Student: How does a binder grip a surface where oily side chains lie among charged ones? It has to cover the first kind without burying the second unpaired.

Tutor: That is the problem on this nucleotidyltransferase from Campylobacterales, where helical leucines and an isoleucine sit among glutamates, aspartates and lysines. The structures and the effect of every substitution are inferred by computation, not measured.

Student: Our binder is a nanobody, and both chains are numbered sequentially.

The target is: MNEKELILHKLILLKPEISKEYHITSIALFGSFARGEQTPNSDVDVLVDFSDTPDLLRFIELEEKIKAVLGRNVDLVPRRKLRAELFEQIENEKIAV

The starting design is: QVQLQESGGGLVQAGGSLRLSCATSTHSFRIKYAAWFRQAPGKEREFVAVLSWSWGITDYANSVKNRFTISRDNAKNTVYLQMNSLKPEDTAVYYCAALVSPRDTGEGPSDINWGQGTQVTVSS

Computed backbone of the complex, before any changes:
């Protein structure tokens, strides 16, 4: 199982718990891991959307929880905070969980 | 290991501006978030602003929105807080904070680090 497939598998398993606890409506992998272009130092980029946006401490808590499961640094990006010029690129490369 | 040094505080009249700087030294670590907090006498430390290092996403406490701006300069390893339209209720010690992780993948939990603080006093 390659790195992308392992990460996706772990996110799929984690999704029900974190979606309920943090009111997540969608999760997707994007960035270098989604493109298969990651290096050993690459962070795992995760796109997330919420029905009820968490405050900063809850958001960091969620990101750290995902980091602990994946064993890699994670950049958790709220979709509503994403700059418009990046929408097309990310929509084309993302892999829904 | 992680060193955070604030500067730029001082005394300013209401309606004035100040820019706080936070020099960072993170040789063995990487910054995930940089933030500013403040603490007025007799009050708990409260959130002011945060910046996501990788994506540049920012957020602010409601009390400072549209008046304060957090930013960074990667070349100088410095985080800034531009404070405009200052009010007496902005008087506080301002702390720079950074959430850091080791540069290697997956090692242990991220750790929050604090600067020593810089006093901002806004007179009416």
């Amino acid at each position: 199982m390659n790195e992308k497939e392992l990460i996706l598998h772990k996110l799929i398993l984690l999704k029900p718990e974190i979606s309920k606890e943090y009111h997540i409506t969608s999760i997707a992998l994007f960035g270098s891991f989604a493109r298969g272009e990651q290096t050993p130092n690459s962070d795992v980029d995760v796109l997330v959307d919420f029905s009820d946006t968490p405050d900063l401490l809850r958001f960091i808590e969620l990101e750290e929880k995902i980091k602990a499961v994946l064993g890699r640094n994670v950049d958790l990006v709220p979709r509503r905070k994403l700059r418009a010029e990046l929408f097309e690129q990310i929509e084309n490369e993302k892999i829904a969980v | 290991q992680v060193q955070l040094q604030e500067s730029g505080g001082g005394l300013v009249q209401a309606g004035g501006s100040l820019r706080l700087s936070c020099a960072t030294s993170t040789h063995s670590f990487r910054i995930k978030y940089a933030a500013w907090f403040r603490q007025a006498p007799g009050k708990e430390r409260e959130f002011v602003a945060v910046l996501s290092w990788s994506w540049g996403i920012t957020d602010y406490a409601n009390s400072v929105k549209n008046r304060f701006t957090i930013s960074r300069d990667n070349a100088k390893n410095t985080v800034y807080l531009q404070m405009n339209s200052l009010k007496p209720e902005d008087t506080a010690v301002y702390y720079c904070a950074a959430l850091v992780s080791p540069r290697d993948t997956g090692e242990g939990p991220s750790d929050i680090n604090w600067g020593q603080g810089t006093q901002v006093t806004v007179s009416s």

In the first round, where does valine in place of Gly108, with phenylalanine in place of Ile112, stand against the start?

Tutor: Ahead in predicted binding, so both carry forward. In CDR3, Gly108 makes a backbone hydrogen bond to the target's Lys67, whereas valine lies against Lys67 and Arg72, probably using their hydrocarbon stems. Position 112 has no steady contact either way. The pose also shifts, and neither substitution can take sole credit.

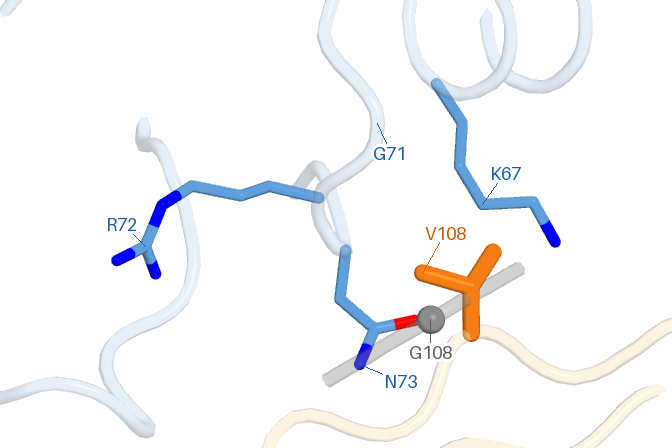
Valine in place of Gly108 near the target's Lys67 and Arg72, with the old side chain gray, the new one orange and target residues blue. Only one of the repeated predictions is pictured each time, with dashes for its possible hydrogen bonds; the description keeps to bonds found in a majority of the models.

Student: Would leucine in place of Lys32, with valine in place of Thr58, make the binder better?

Tutor: Probably not; it looks far worse, with no reliable pose. Lys32 in CDR1 forms salt bridges with the target's Glu63 and Asp75 and hydrogen-bonds to its Val74 backbone, none of which leucine's side chain can do. Thr58 in CDR2 only grazes the target's Leu56, so I suspect the lost lysine.

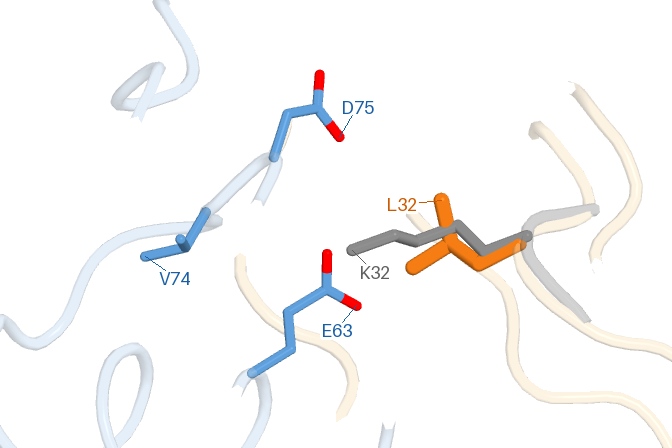
Leucine in place of Lys32, by the target's Glu63, Val74 and Asp75.

Student: I'm worried serine in place of Trp55 might wreck binding. Should I be?

Tutor: Yes, binding is predicted to worsen sharply. This CDR2 tryptophan covers the target's Phe59, Val77 and Pro78. Small, polar serine presumably leaves that hydrophobic patch bare, and no convincing complex emerges.

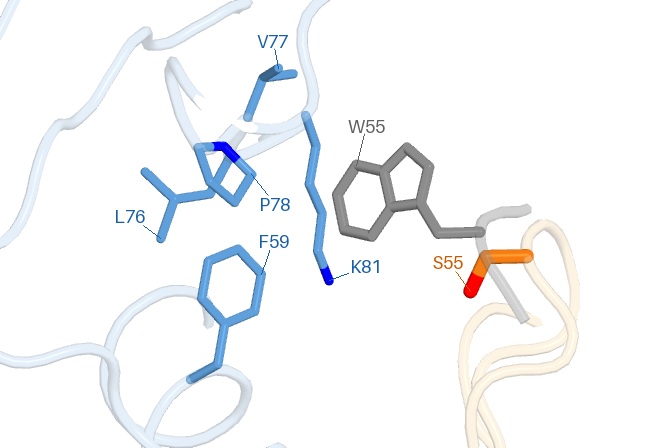
Serine in place of Trp55, by the target's Phe59, Val77 and Pro78.

Student: Is binding better with arginine in place of Asp59, or not?

Tutor: Not. It's predicted to be much worse, with no settled pose. Asp59 in CDR2 sits near the target's Asp55, so reversing its charge might seem helpful. But it also accepts a hydrogen bond from the target's Leu56 backbone, a role arginine's side chain cannot fill, and that may matter more.

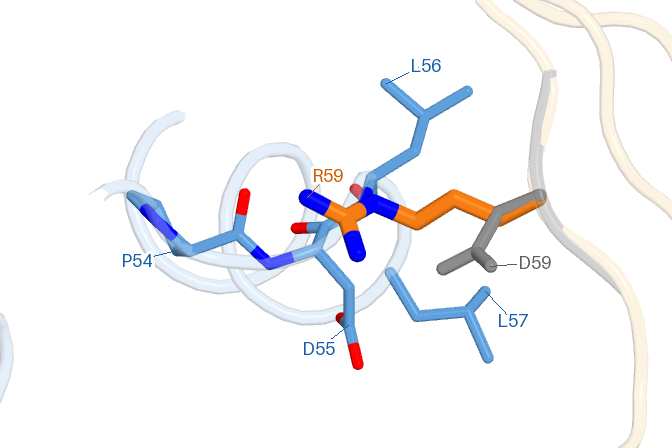
Arginine in place of Asp59, by the target's Asp55 and Leu56.

Student: Does phenylalanine in place of Trp55, with serine in place of Thr105, tend to improve or spoil binding?

Tutor: Neither, by the prediction, so they aren't kept. Phenylalanine retains the target's Pro78 and trades Phe59 and Val77 for Lys81, suggesting a smaller aromatic ring can serve. Either residue at 105 in CDR3 just brushes the target's Asn41.

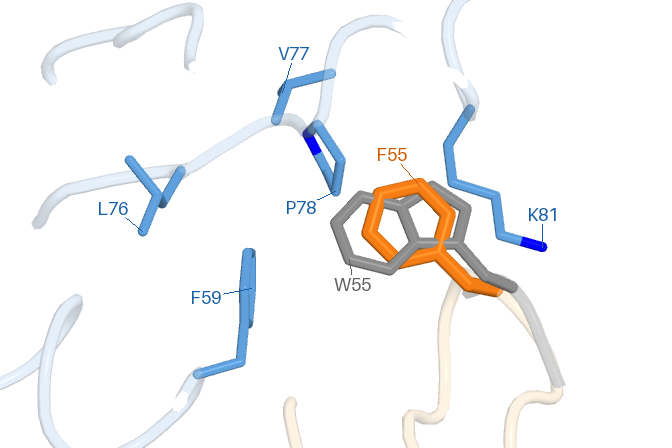
Phenylalanine in place of Trp55, by the target's Pro78 and Lys81.

Student: Where does aspartate in place of Ser52 stand against the best design so far?

Tutor: Far behind in the prediction, with no dependable pose. Ser52 in CDR2 rests against the target's Leu56, and burying a carboxylate beside a leucine is likely costly.

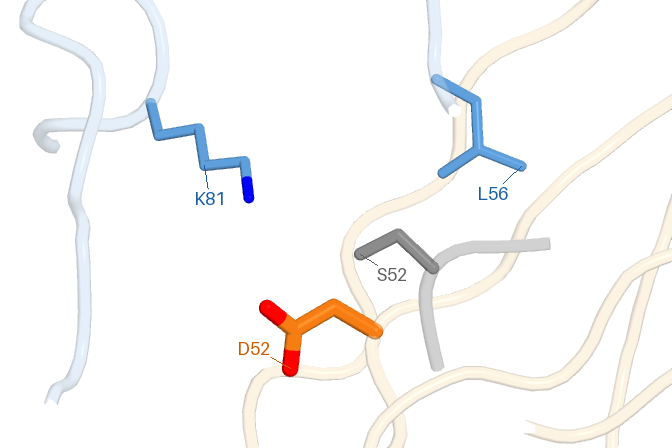
Aspartate in place of Ser52, by the target's Leu56 and Lys81.

Student: Would histidine in place of Lys32 help?

Tutor: Probably not; it looks far worse, and the modelled binder finds no clear position. Histidine is shorter and mostly neutral, so it probably cannot replace lysine among the target's Glu63, Asp75 and Val74. This time the loss belongs to position 32 alone.

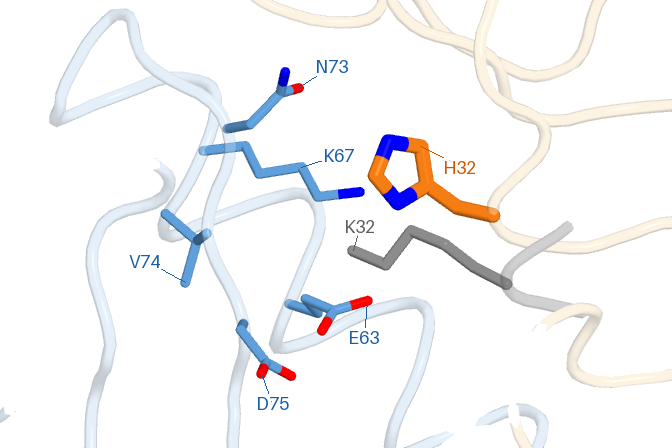
Histidine in place of Lys32, by the target's Glu63, Val74 and Asp75.

Student: Should I worry about glycine in place of Ser52, with aspartate in place of Glu107?

Tutor: No, predicted binding stays about the same, and neither is kept. Glycine gives up the target's Leu56, while CDR3 position 107 swaps a backbone hydrogen bond to the target's Asn73 for a glancing contact with Gly71. The pose shifts, and new backbone bonds from the binder's Val108 and Ser110 may compensate.

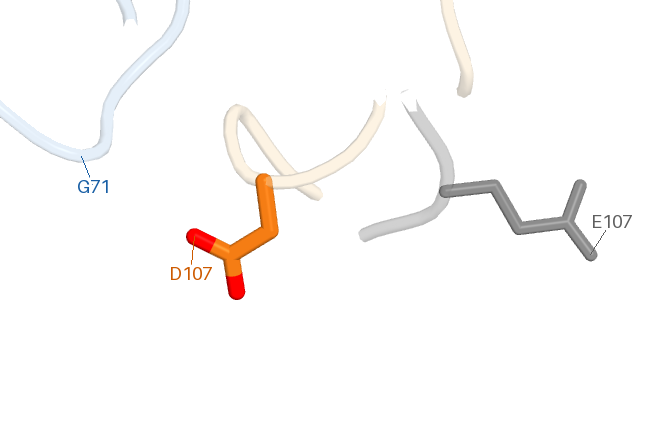
Aspartate in place of Glu107, by the target's Gly71.

Student: Is binding better with glycine in place of Pro102?

Tutor: Better, yes, as predicted, and it carries forward. Proline only skims the target's Asn73, while glycine makes a backbone hydrogen bond to it. The binder's neighboring Arg103 also gains a salt bridge with the target's Asp43. Removing proline's ring frees a backbone NH and plausibly lets CDR3 settle closer.

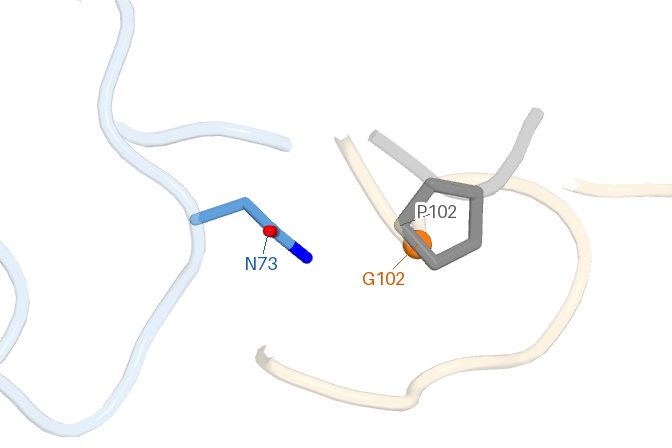
Glycine in place of Pro102, by the target's Asn73.

Student: Does threonine in place of Ser52, with leucine in place of Gly102, improve or spoil things?

Tutor: It's predicted to spoil binding badly, leaving no trustworthy pose. Threonine adds a branch where serine meets the target's Leu56, and leucine may hinder the backbone shape that bonds to its Asn73. Either could be responsible.

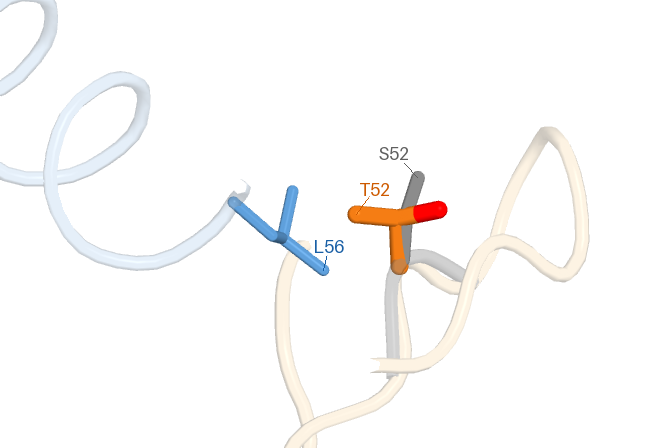
Threonine in place of Ser52, by the target's Leu56.

Student: Where does the binder stand with aspartate in place of Lys32, phenylalanine in place of Arg103, serine in place of Gly106 and glutamate in place of Asp111?

Tutor: Far behind the best design so far, with no credible predicted complex. Aspartate would face the target's Glu63 with a like charge, and phenylalanine cannot keep the salt bridge to its Asp43. Gly106 and Asp111 hardly reach the target's Asn41 and Glu64, respectively. The lost positive charges are the likeliest cause, though nothing here isolates them.

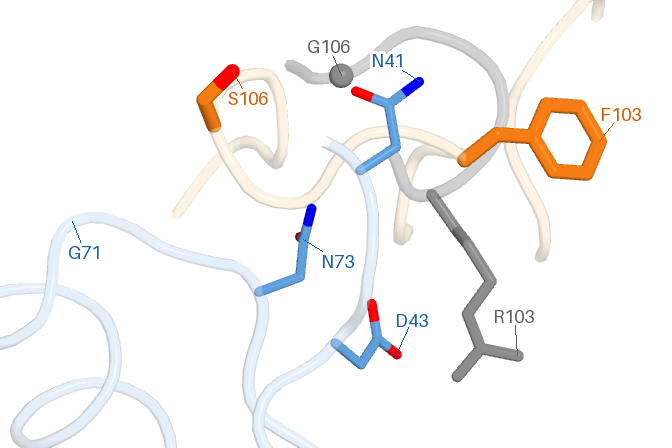
Phenylalanine in place of Arg103 and serine in place of Gly106, near the target's Asn41 and Asp43.

Student: Would arginine in place of Ser101 make the binder better?

Tutor: Probably not; it looks worse. This CDR3 serine lightly touches the target's Asp43 and Asn73. Arginine merely grazes Asp43, while the binder's Arg103 loses its salt bridge there and its Tyr33 stops packing against the target's Glu63. The added charge seems to disturb an existing pair without making its own.

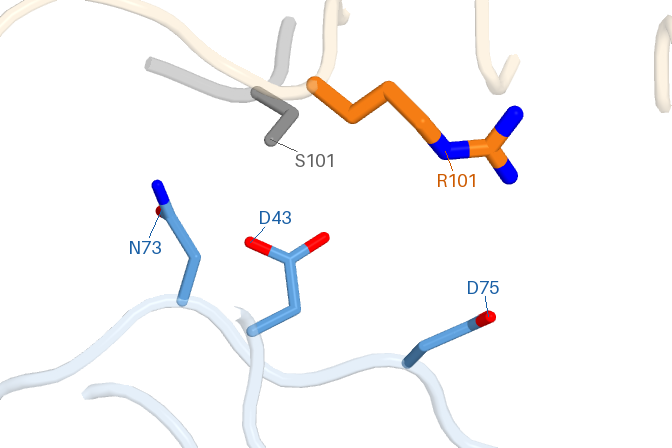
Arginine in place of Ser101, by the target's Asp43, Asn73 and Asp75.

Student: Should I fear phenylalanine in place of Trp55, with leucine in place of Asp111?

Tutor: No, predicted binding improves, and both carry forward. The ring moves from the target's Phe59 and Pro78 to Val77, Pro78 and Lys81. In CDR3, leucine lies against the target's Glu64, removing an acid that faced an acid. The pose shifts, and the binder's Arg30 and Lys32 gain salt bridges to the target's Asp75. Phenylalanine made little difference in its earlier pairing, which points to leucine without proving it.

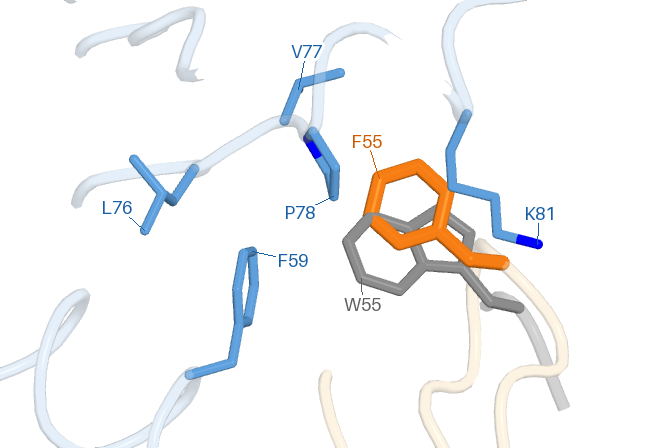
Phenylalanine in place of Trp55, by the target's Val77, Pro78 and Lys81.

Student: Is binding better with methionine in place of Ser52, lysine in place of Ser54, isoleucine in place of Leu99 and arginine in place of Ser101?

Tutor: Better, yes, in the prediction, and all four carry forward. Ser54 in CDR2 has no steady partner, but lysine bridges the target's Asp45 and Asp75, while Arg101 bridges its Asp43 and Asp75. Position 52 moves from the target's Leu56 to Asp75, and Ile99 in CDR3 sits against its Ile60, which leucine only brushed. The binder's Arg30 loses its salt bridges.

Arginine at 101 scored against the design on its own, so its usefulness seems to depend on the shifted pose or the other substitutions.

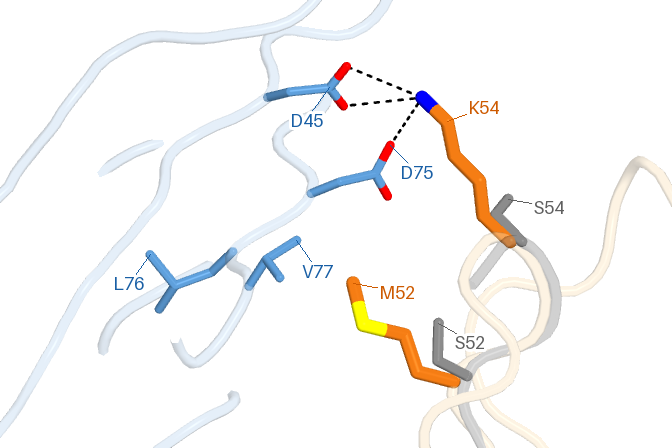
Methionine in place of Ser52 and lysine in place of Ser54, by the target's Asp45 and Asp75.

Student: Does valine in place of Lys54, with aspartate in place of Ile99, improve or spoil binding?

Tutor: It's predicted to spoil it greatly. Valine loses the salt bridges to the target's Asp45 and Asp75, and aspartate exchanges hydrophobic contact with its Ile60 for a like charge near Glu64. The pose shifts, and both substitutions plausibly hurt.

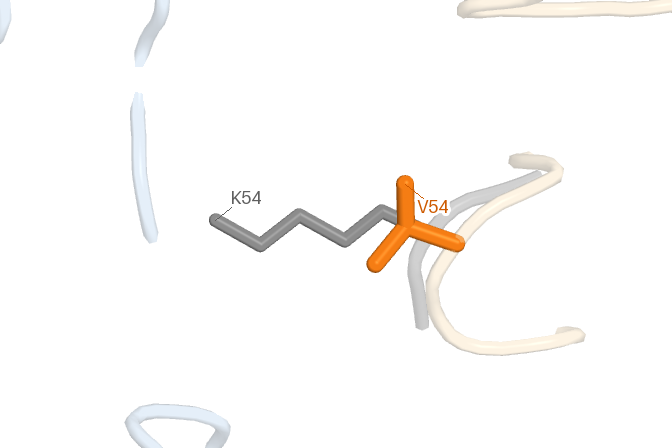
Valine in place of Lys54, with no target residue close enough to draw.

Student: Where does isoleucine in place of Phe55, with lysine in place of Ile57, stand?

Tutor: Far behind in predicted binding. Phe55 covers the target's Phe30, Asp75 and Val77, but isoleucine meets only Lys81. Lys57 in CDR2 keeps the old contact with Lys81, now bringing positive charges together. The pose shifts and the binder's Lys54 loses the target's Asp45. Both the missing ring and the added charge may contribute.

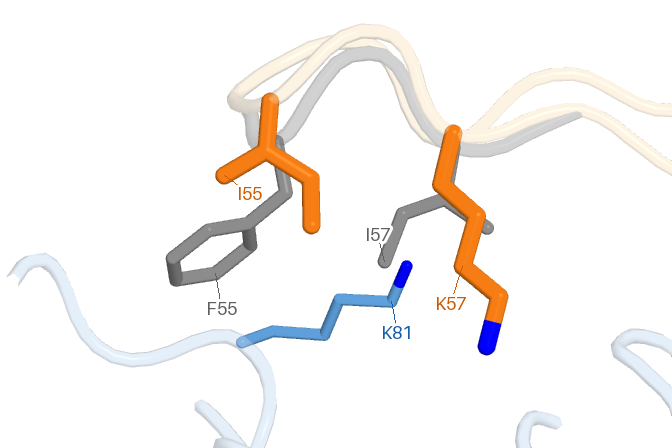
Isoleucine in place of Phe55 and lysine in place of Ile57, by the target's Lys81.

Student: Would serine in place of Phe29 make the binder better?

Tutor: Probably not; it looks unchanged, and isn't kept. Neither residue at this CDR1 position makes steady contact with the target.

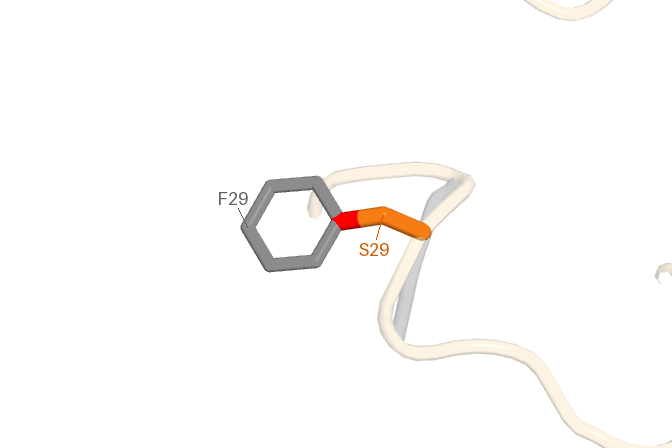
Serine in place of Phe29, with no target residue close enough to draw.

Student: Which design comes out best overall?

Tutor: The one from round fourteen, predicted to bind far better than the start, with a confidently modelled interface.

Its sequence is: QVQLQESGGGLVQAGGSLRLSCATSTHSFRIKYAAWFRQAPGKEREFVAVLMWKFGITDYANSVKNRFTISRDNAKNTVYLQMNSLKPEDTAVYYCAAIVRGRDTGEVPSLFNWGQGTQVTVSS

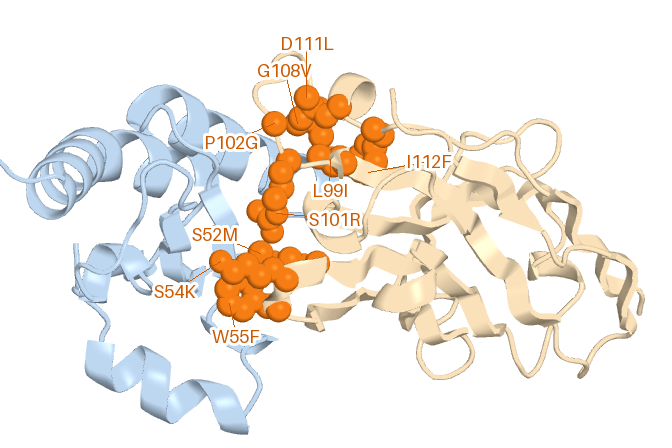
The whole final complex, with the target pale blue, the binder pale orange and side chains that differ from the start as orange spheres.

Student: So what does this target want from a binder?

Tutor: The predictions favor long positive side chains placed to pair with its acids: Lys32 at the target's Glu63 and Val74 backbone, and Lys54 and Arg101 at its cluster of Asp43, Asp45 and Asp75. They also favor keeping the binder's Asp59, which pairs with the target's Lys81 in the final pose, and flexible glycine at 102.

Hydrophobic cover comes from an aromatic ring at 55, by the target's Phe30 and Val77, and from the binder's Phe47 and Val50 on the target's Leu56. The binder's Tyr33, Ile99, Val108 and Phe112 gather around the target's Ile60, and its Leu111 lies against Glu64.

The predictions argue against replacing Lys32, dropping the ring at 55, or putting aspartate at 52 or arginine at 59. Less certainly, they disfavor an acid at 99 or lysine at 57. An added charge appears to help only when the pose gives it a partner.